Mutations in a nanobody modelled against a DUF2188 domain

The starting design was a nanobody (VHH) placed against a DUF2188 domain-containing protein from Eubacteriales. Every structure and binding outcome described here was computed, and none was measured.

Target: MPWTKKDYPDSMKNLEESVRNKAIEIANRLLEDDYDEGRAIPIAISQAKEWQDNRGGEAASEITHHLVPEGDKWVLKGKDNEERFEFETKEEAMEKADDLISEKKVKVMIHDSEGNFQKVR

Starting nanobody: QVQLQESGGGLVQAGGSLRLSCAASGRTFNIFAMGWYRQAPGKERELVATITTDGTTNYADSVRGRFTIARDNAKNTVYLQMNSLNPEDTAVYYCNALKIYLGSLLLRDYWGQGTQVTVSS

Predicted complex (target, then binder):
């Protein structure tokens, strides 16, 4: 049963509207993969709050890492020569980038499959 | 890539207590929503307890008030304290870790191998 902006769990009623809408999106995605509501709703609220805390920082002044295609692989590399990770897929590379962002407050420039700038995270 | 290892299972008399541990390796633990599931012979795997990245807990009705989930991010470990055990709690207990990548809404989860809990009358 998908939630909507007008029909959402009571536990989301006190969230700021943009956070609530993001929580609804995340909860519905978890339900698509058959996670129980009892797990999905708390995760969605927690993740939407994290999303809110981070969205004001996308204009950060310094890029620390780049995610680029190189040949048939995807590479996440930092400013120094010692931080370089290679992956078979963009999905795997994005996973590592999200880990670093959570751990270290890094900023990652993401490129598309042609090597062009796509977005900063 | 994360590996999860459960421990602390065993044989216990009805009314007794056990504390399960799930240690994570390979990735920073704090990015995962953690959960315990259990599966008795001939039954479907069922959710027991969950804890979000920000510490919000939820419990199955059958264990509420008897079981407590907690996480220690410094040790990359989640615990399940099980009190007032009865024979219906007999099952293999599994640890689960879940991450949602908010940009793509990709879901990644990981499962431990399980630890046997047997409650004798």
């Amino acid at each position: 049963m998908p939630w909507t902006k007008k029909d959402y769990p009571d536990s989301m009623k006190n969230l700021e509207e943009s956070v609530r809408n993001k929580a609804i999106e995340i909860a519905n995605r978890l339900l698509e993969d058959d996670y129980d509501e009892g797990r999905a709703i708390p995760i969605a609220i927690s993740q939407a709050k994290e999303w809110q805390d981070n969205r004001g920082g996308e204009a950060a002044s310094e890029i620390t890492h780049h995610l680029v295609p190189e040949g048939d692989k995807w590479v996440l590399k930092g400013k120094d020569n010692e931080e370089r990770f290679e992956f078979e897929t963009k999905e795997e590379a994005m996973e590592k980038a999200d880990d670093l962002i959570s751990e270290k407050k890094v900023k990652v420039m993401i490129h598309d499959s042609e090597g062009n700038f796509q977005k900063v995270r | 890539q994360v590996q999860l290892q459960e421990s602390g299972g065993g044989l216990v008399q009805a009314g007794g207590s056990l504390r399960l541990s799930c240690a994570a390796s390979g990735r920073t633990f704090n990015i995962f929503a953690m959960g315990w599931y259990r599966q008795a012979p001939g039954k479907e795997r069922e959710l027991v307890a969950t804890i979000t990245t920000d510490g919000t807990t939820n419990y199955a009705d059958s264990v509420r008030g008897r079981f407590t989930i907690a996480r220690d991010n410094a040790k990359n470990t989640v615990y399940l304290q099980m009190n007032s055990l009865n024979p219906e709690d007999t099952a293999v207990y599994y640890c689960n870790a879940l991450k949602i990548y908010l940009g793509s809404l990709l879901l990644r989860d990981y499962w431990g191998q399980g630890t046997q809990v047997t409650v004798s009358s």

Residues are numbered sequentially along each chain, without an antibody numbering scheme. Binder Y37, L47, T50, N96 and L98 surrounded target R39, while CDR2 lay against target P42, I43 and S46. CDR3 covered a helical patch including target I26, R29 and L30 and also reached E91, E95 and D98. Each step mutated the parent sequence, meaning the best design so far.

Step 1 made R27->N + N96->W. In CDR1, R27 had formed salt bridges with target E95 and D99, and in CDR3, N96 had hydrogen-bonded to target R39. Predicted binding worsened, and no reliable pose emerged. Either lost charge pairing or crowding by tryptophan could have been responsible.

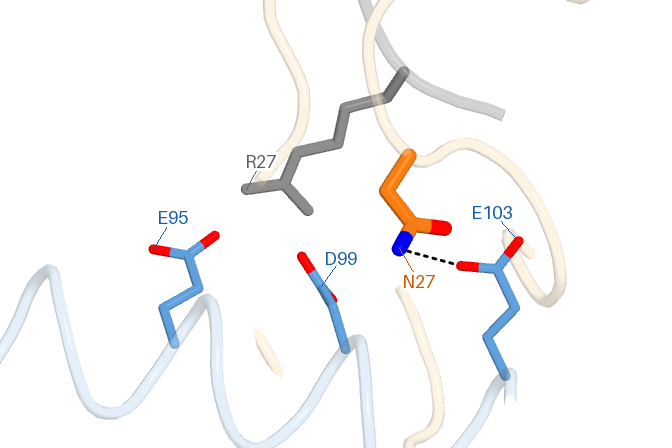
R27->N near target E95, D99 and E103, with the old side chain gray, the new one orange and target residues blue. These views use one predicted model apiece and draw its polar contacts as dashes; the text counts only contacts that most of the models share.

Step 2 made S104->T at a CDR3 position with no stable target contact. The mutant performed like the parent sequence in the model. Threonine also found no steady partner, and binder R108 stopped packing against target E95.

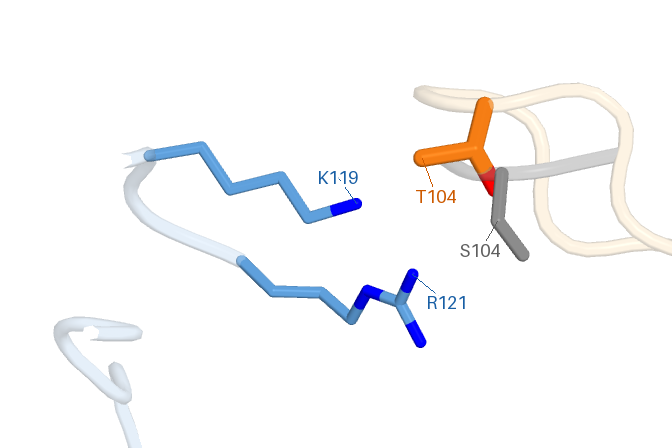
S104->T with target K119 and R121.

Step 3 introduced M34->W in CDR1, where methionine had only grazed target R39. The computed verdict was impaired binding, with an uncertain placement. This position usually points into the nanobody core, so the bulky ring may have disturbed the loop's support.

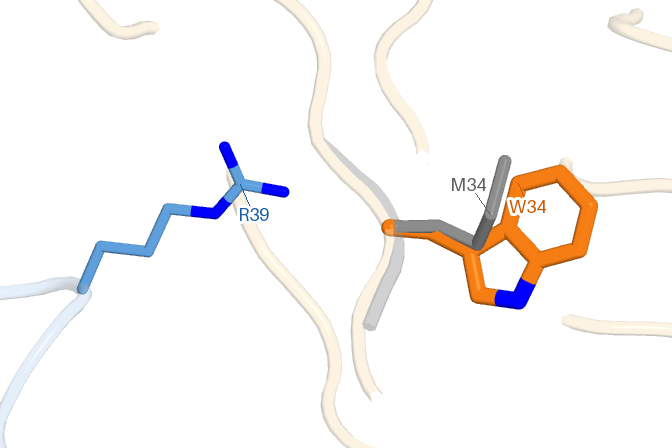
M34->W near target R39, with the variant laid onto the earlier pose.

Step 4 changed the same methionine at the edge of target R39, with M34->E. Binding was predicted to weaken, again without a dependable pose. A nearby arginine did not make an acid suitable, and both replacements suggested a structural role for methionine.

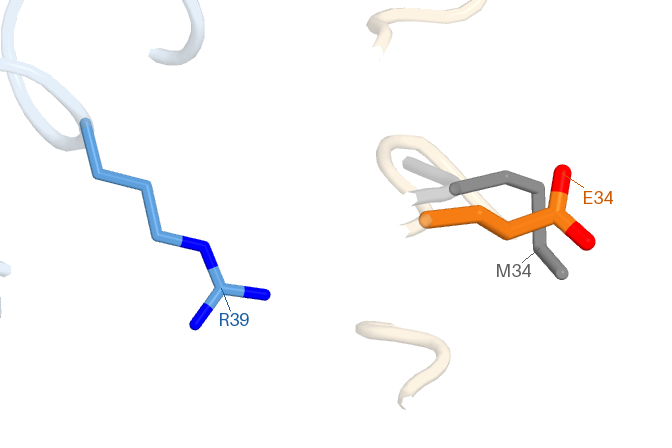
M34->E near target R39.

Step 5 made L98->P in CDR3, where leucine had packed against target Y35 and R39. The mutant underperformed the parent sequence in the prediction and could not be placed confidently. Proline probably offered less packing surface and constrained the backbone.

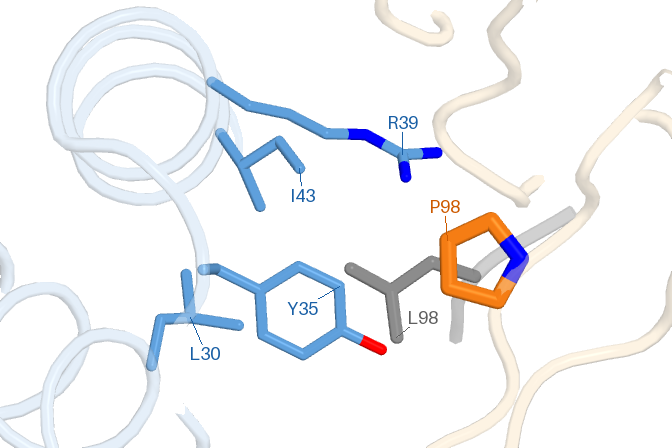
L98->P near target L30, Y35, R39 and I43, with the variant laid onto the earlier pose.

Step 6 combined I31->V + K99->R. In CDR1, I31 had brushed target D99, while K99 in CDR3 had no steady partner. The computed result was an improvement, and the pair entered the parent sequence. V31 only grazed target S102, but R99 formed a salt bridge with target D99, packed against D98 and hydrogen-bonded to its backbone. Arginine plausibly suited this acidic patch, although neither mutation was tested alone.

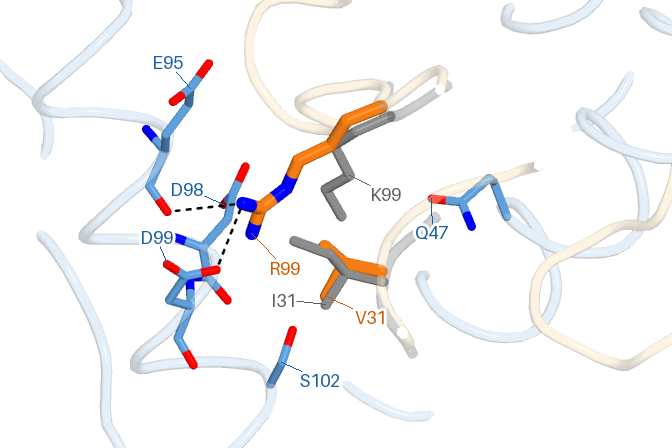
I31->V + K99->R near target Q47, E95, D98, D99 and S102.

Step 7 made G103->Y in CDR3, where the glycine backbone had hydrogen-bonded to target K119. Predicted binding stayed about level, and the mutation was not kept. Tyrosine packed against target K119 and R121, but losses elsewhere, including binder L47 against target R39, may have offset the gains.

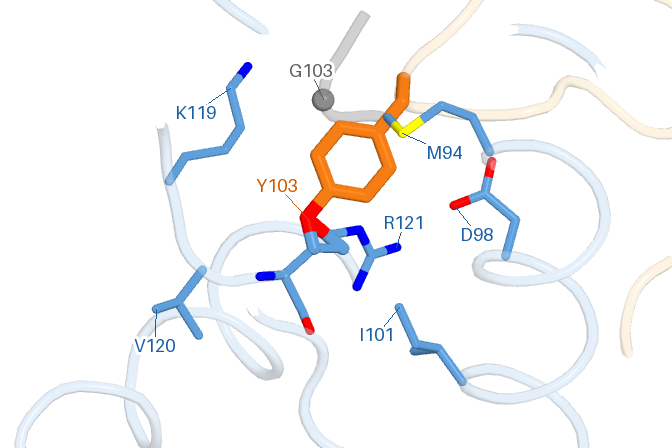
G103->Y near target D98, K119 and R121.

Step 8 made N96->D + R108->L in CDR3. N96 had hydrogen-bonded to target R39, and R108 had formed salt bridges with target E91 and E95. The mutant fell below the parent sequence in the model. The pose shifted, with D96 forming a salt bridge to target R39 and L108 packing against target H111. Binder L47 and N58 lost packing on target D36 and G38, respectively. The new contacts apparently did not repay the losses, though the blame could not be divided between the mutations.

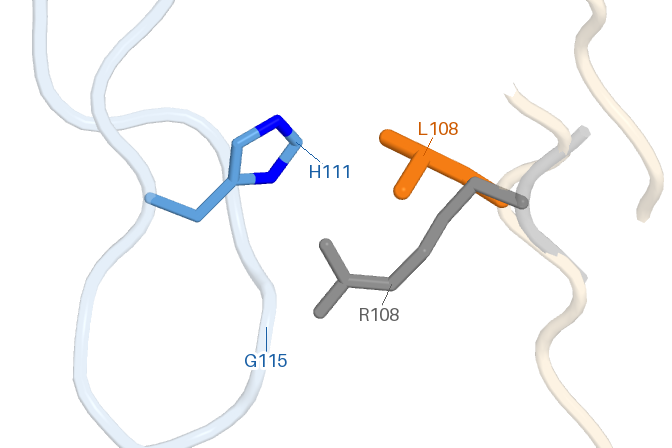
R108->L near target H111 and G115, with the old binder laid onto the new pose.

Step 9 returned to S104->T, with serine now lightly touching target M94 and K119. The computed verdict was essentially no change. Threonine made no stable contact, so its extra methyl group seemed to have nothing to fill.

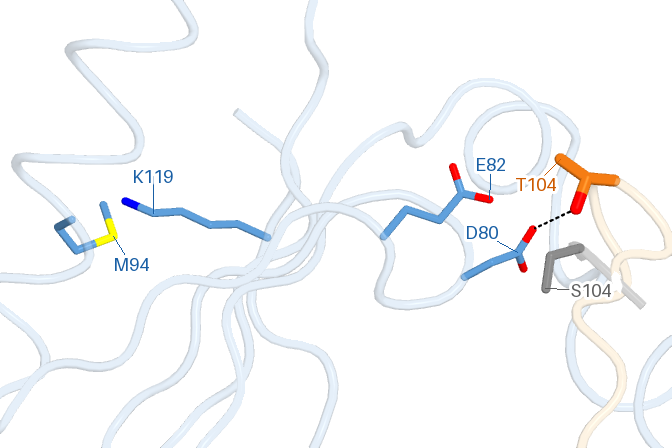
S104->T with target D80, E82, M94 and K119.

Step 10 made R108->D, reversing the charge that had paired with target E91 and E95. Predicted binding improved, and the mutation was carried forward. The pose shifted: D108 formed a salt bridge with target K77, despite lying near the like-charged E70, and binder T28 moved from target E103 to P69 and E114. The reversal probably disfavored the acidic patch and supported a placement against the target's strands.

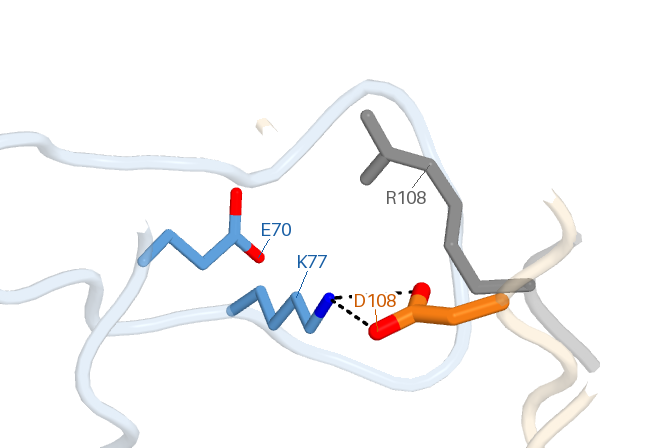
R108->D near target E70 and K77, with the old binder laid onto the new pose.

Step 11 combined D54->V in CDR2 with Y110->K in CDR3. The original residues by then only skimmed target S46 and E70, respectively. The mutant was predicted to bind less well than the parent sequence. V54 remained marginal at S46, and K110 found no steady partner. These small contact changes did not explain the decline.

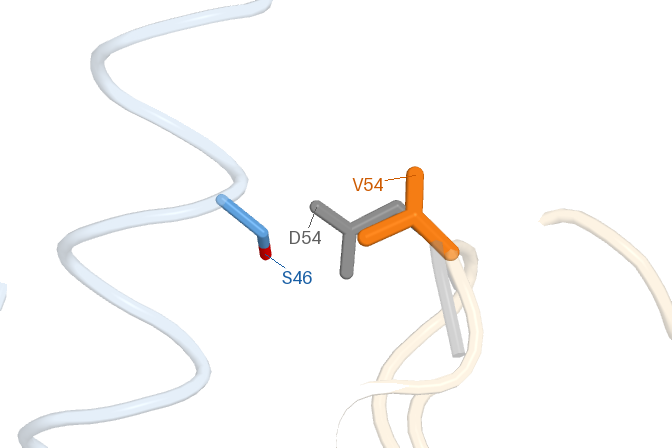
D54->V beside target S46.

Step 12 made L98->F + Y110->N. L98 had packed against target Y35, R39 and I43, while Y110 had grazed target E70. The computed outcome was a large impairment, with no trustworthy pose. Phenylalanine may have fitted the leucine's site poorly, but the loss of tyrosine could also have contributed.

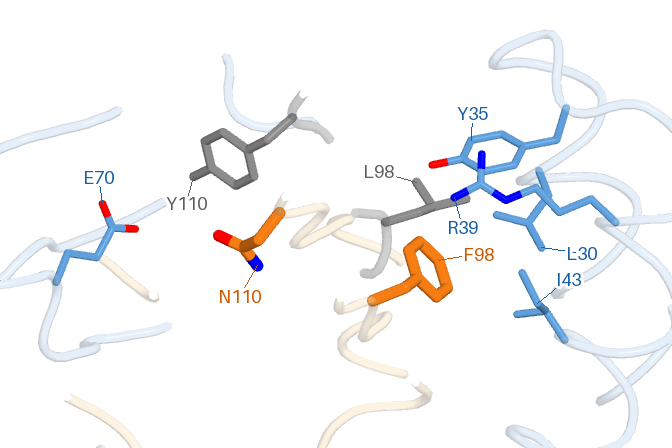
L98->F + Y110->N near target L30, Y35, R39, I43 and E70.

Step 13 again made S104->T. In the shifted pose, serine had hydrogen-bonded to target H66 and packed against K79. Predicted binding improved, and threonine joined the parent sequence. It kept both contacts and added packing against target I63, T64 and H66. The methyl group that had made little difference earlier now appeared to have a surface to rest on.

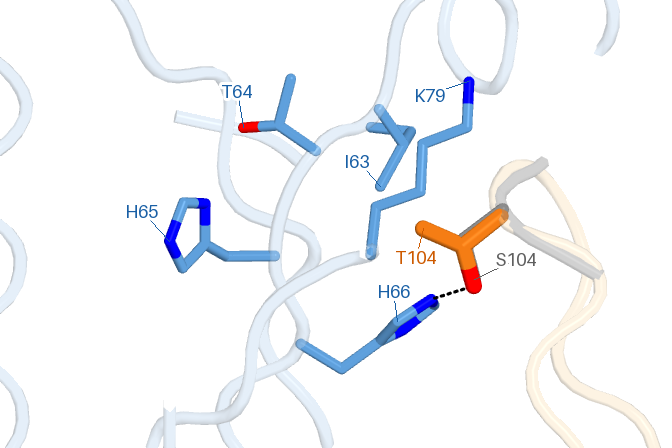
S104->T near target I63, T64, H66 and K79.

Step 14 made Y101->L + Y110->F in CDR3. Y101 had packed against target H66, V68, K77 and H111, while Y110 had only brushed target E70. The mutant roughly matched the parent sequence in the model and was not adopted. L101 retained H66 and V68, and F110 packed against E70, but binder N30 and R99 lost hydrogen bonds to target N116 and H111, respectively. Gains and losses may have balanced.

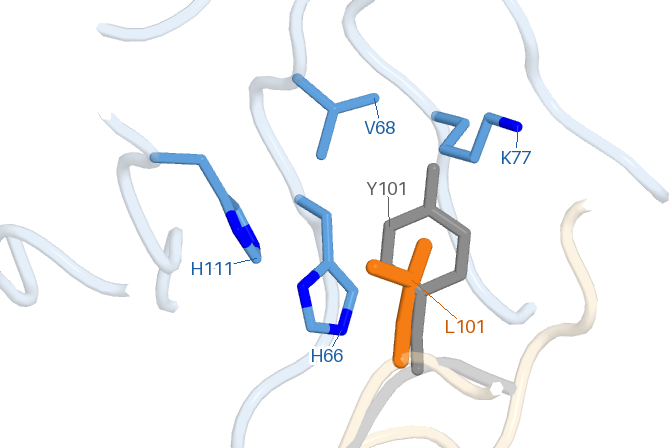
Y101->L near target H66, V68, K77 and H111.

Step 15 introduced T104->Q, replacing the threonine that had hydrogen-bonded to target H66 and packed against I63, T64, H66 and K79. The computed verdict was severe impairment. Glutamine reached the backbone of target G78 but gave up I63 and H66, and neighboring CDR3 residues lost packing. This site seemed to require a short hydroxyl-bearing side chain.

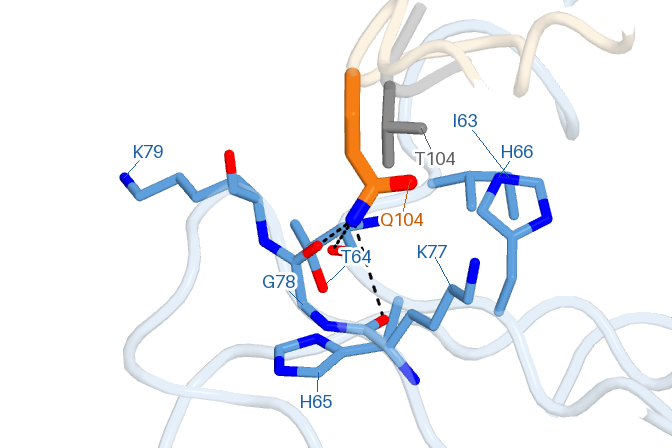
T104->Q near target I63, T64, H66, G78 and K79.

Step 16 made G103->N, where glycine had lightly touched target A60 and I63. Predicted binding dropped sharply. Asparagine packed against target I63 and M109, so lost contacts did not explain the result. Tyrosine had been tolerated in the earlier pose, suggesting that the shifted loop needed glycine's flexibility or that a polar amide suited these hydrophobic neighbors poorly.

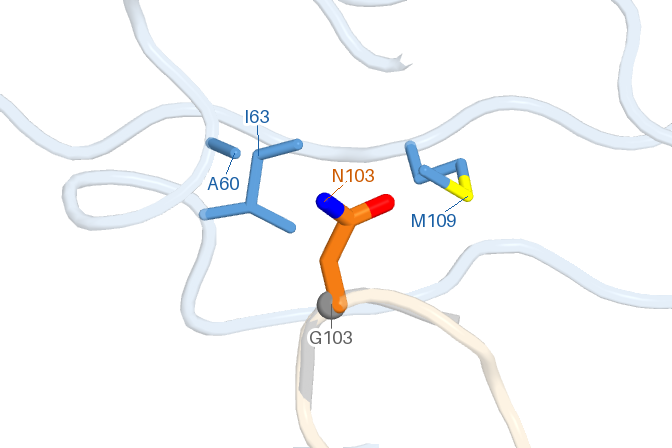
G103->N near target A60, I63 and M109.

Step 17 made L98->I, where leucine had packed against target L30, Y35, R39 and I43. The mutant performed much like the parent sequence in the model, and leucine was retained. Isoleucine kept these contacts except L30, while binder N96 gained a hydrogen bond to target Y35. A similarly sized aliphatic side chain thus appeared acceptable.

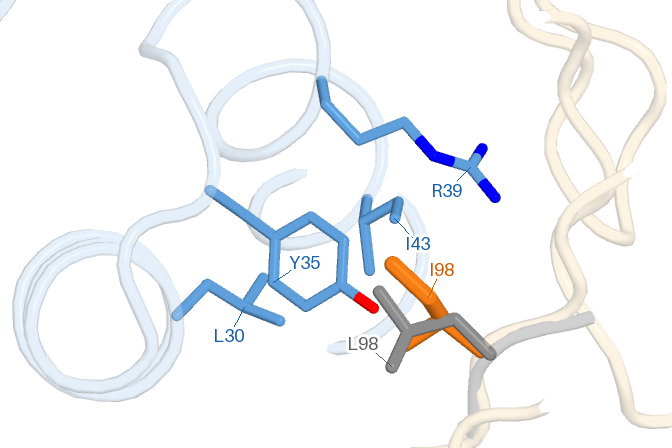
L98->I near target L30, Y35, R39 and I43.

The best design was that of step 13, carrying I31->V + K99->R + S104->T + R108->D. It was predicted to bind far better than the starting design, with a confidently modelled interface.

Final nanobody: QVQLQESGGGLVQAGGSLRLSCAASGRTFNVFAMGWYRQAPGKERELVATITTDGTTNYADSVRGRFTIARDNAKNTVYLQMNSLNPEDTAVYYCNALRIYLGTLLLDDYWGQGTQVTVSS

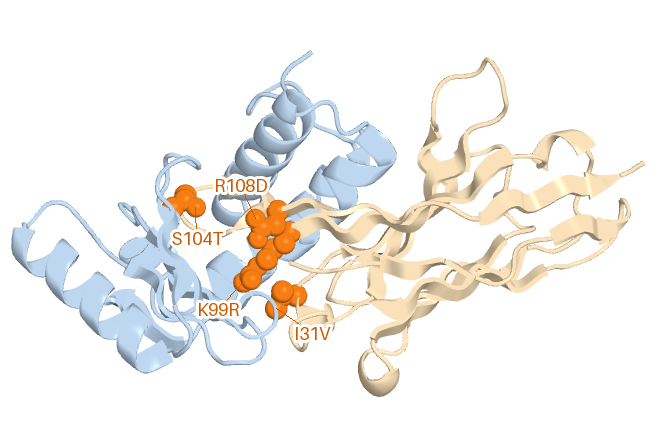
The final complex, with the target pale blue, the binder pale orange and side chains that differ from the start as orange spheres.

Overall, the predictions favored a binder that enclosed target R39, with hydrogen bonds from T50, N96 and the backbone at A33 and M34, and packing from Y37 and L47. The target's helical face, including I26, L30, Y35, I43 and W51, was covered by aliphatic side chains at binder positions 98, 100, 102 and 107, with leucine or isoleucine suiting 98. Against the strands, the models favored threonine at binder 104 beside target H66 and aspartate at binder 108 opposite target K77. Binder Y101 and R99 both engaged target H111, although the tyrosine appeared replaceable.

The predictions argued against tryptophan or glutamate at binder 34, proline at 98 and, in the final pose, asparagine at 103 or glutamine at 104. Phenylalanine at 98 and replacements of N96 remained suspect, having been tested only in pairs. Because the same mutation could be neutral in one modelled pose and beneficial in another, the results also favored revisiting neutral mutations after a pose shift.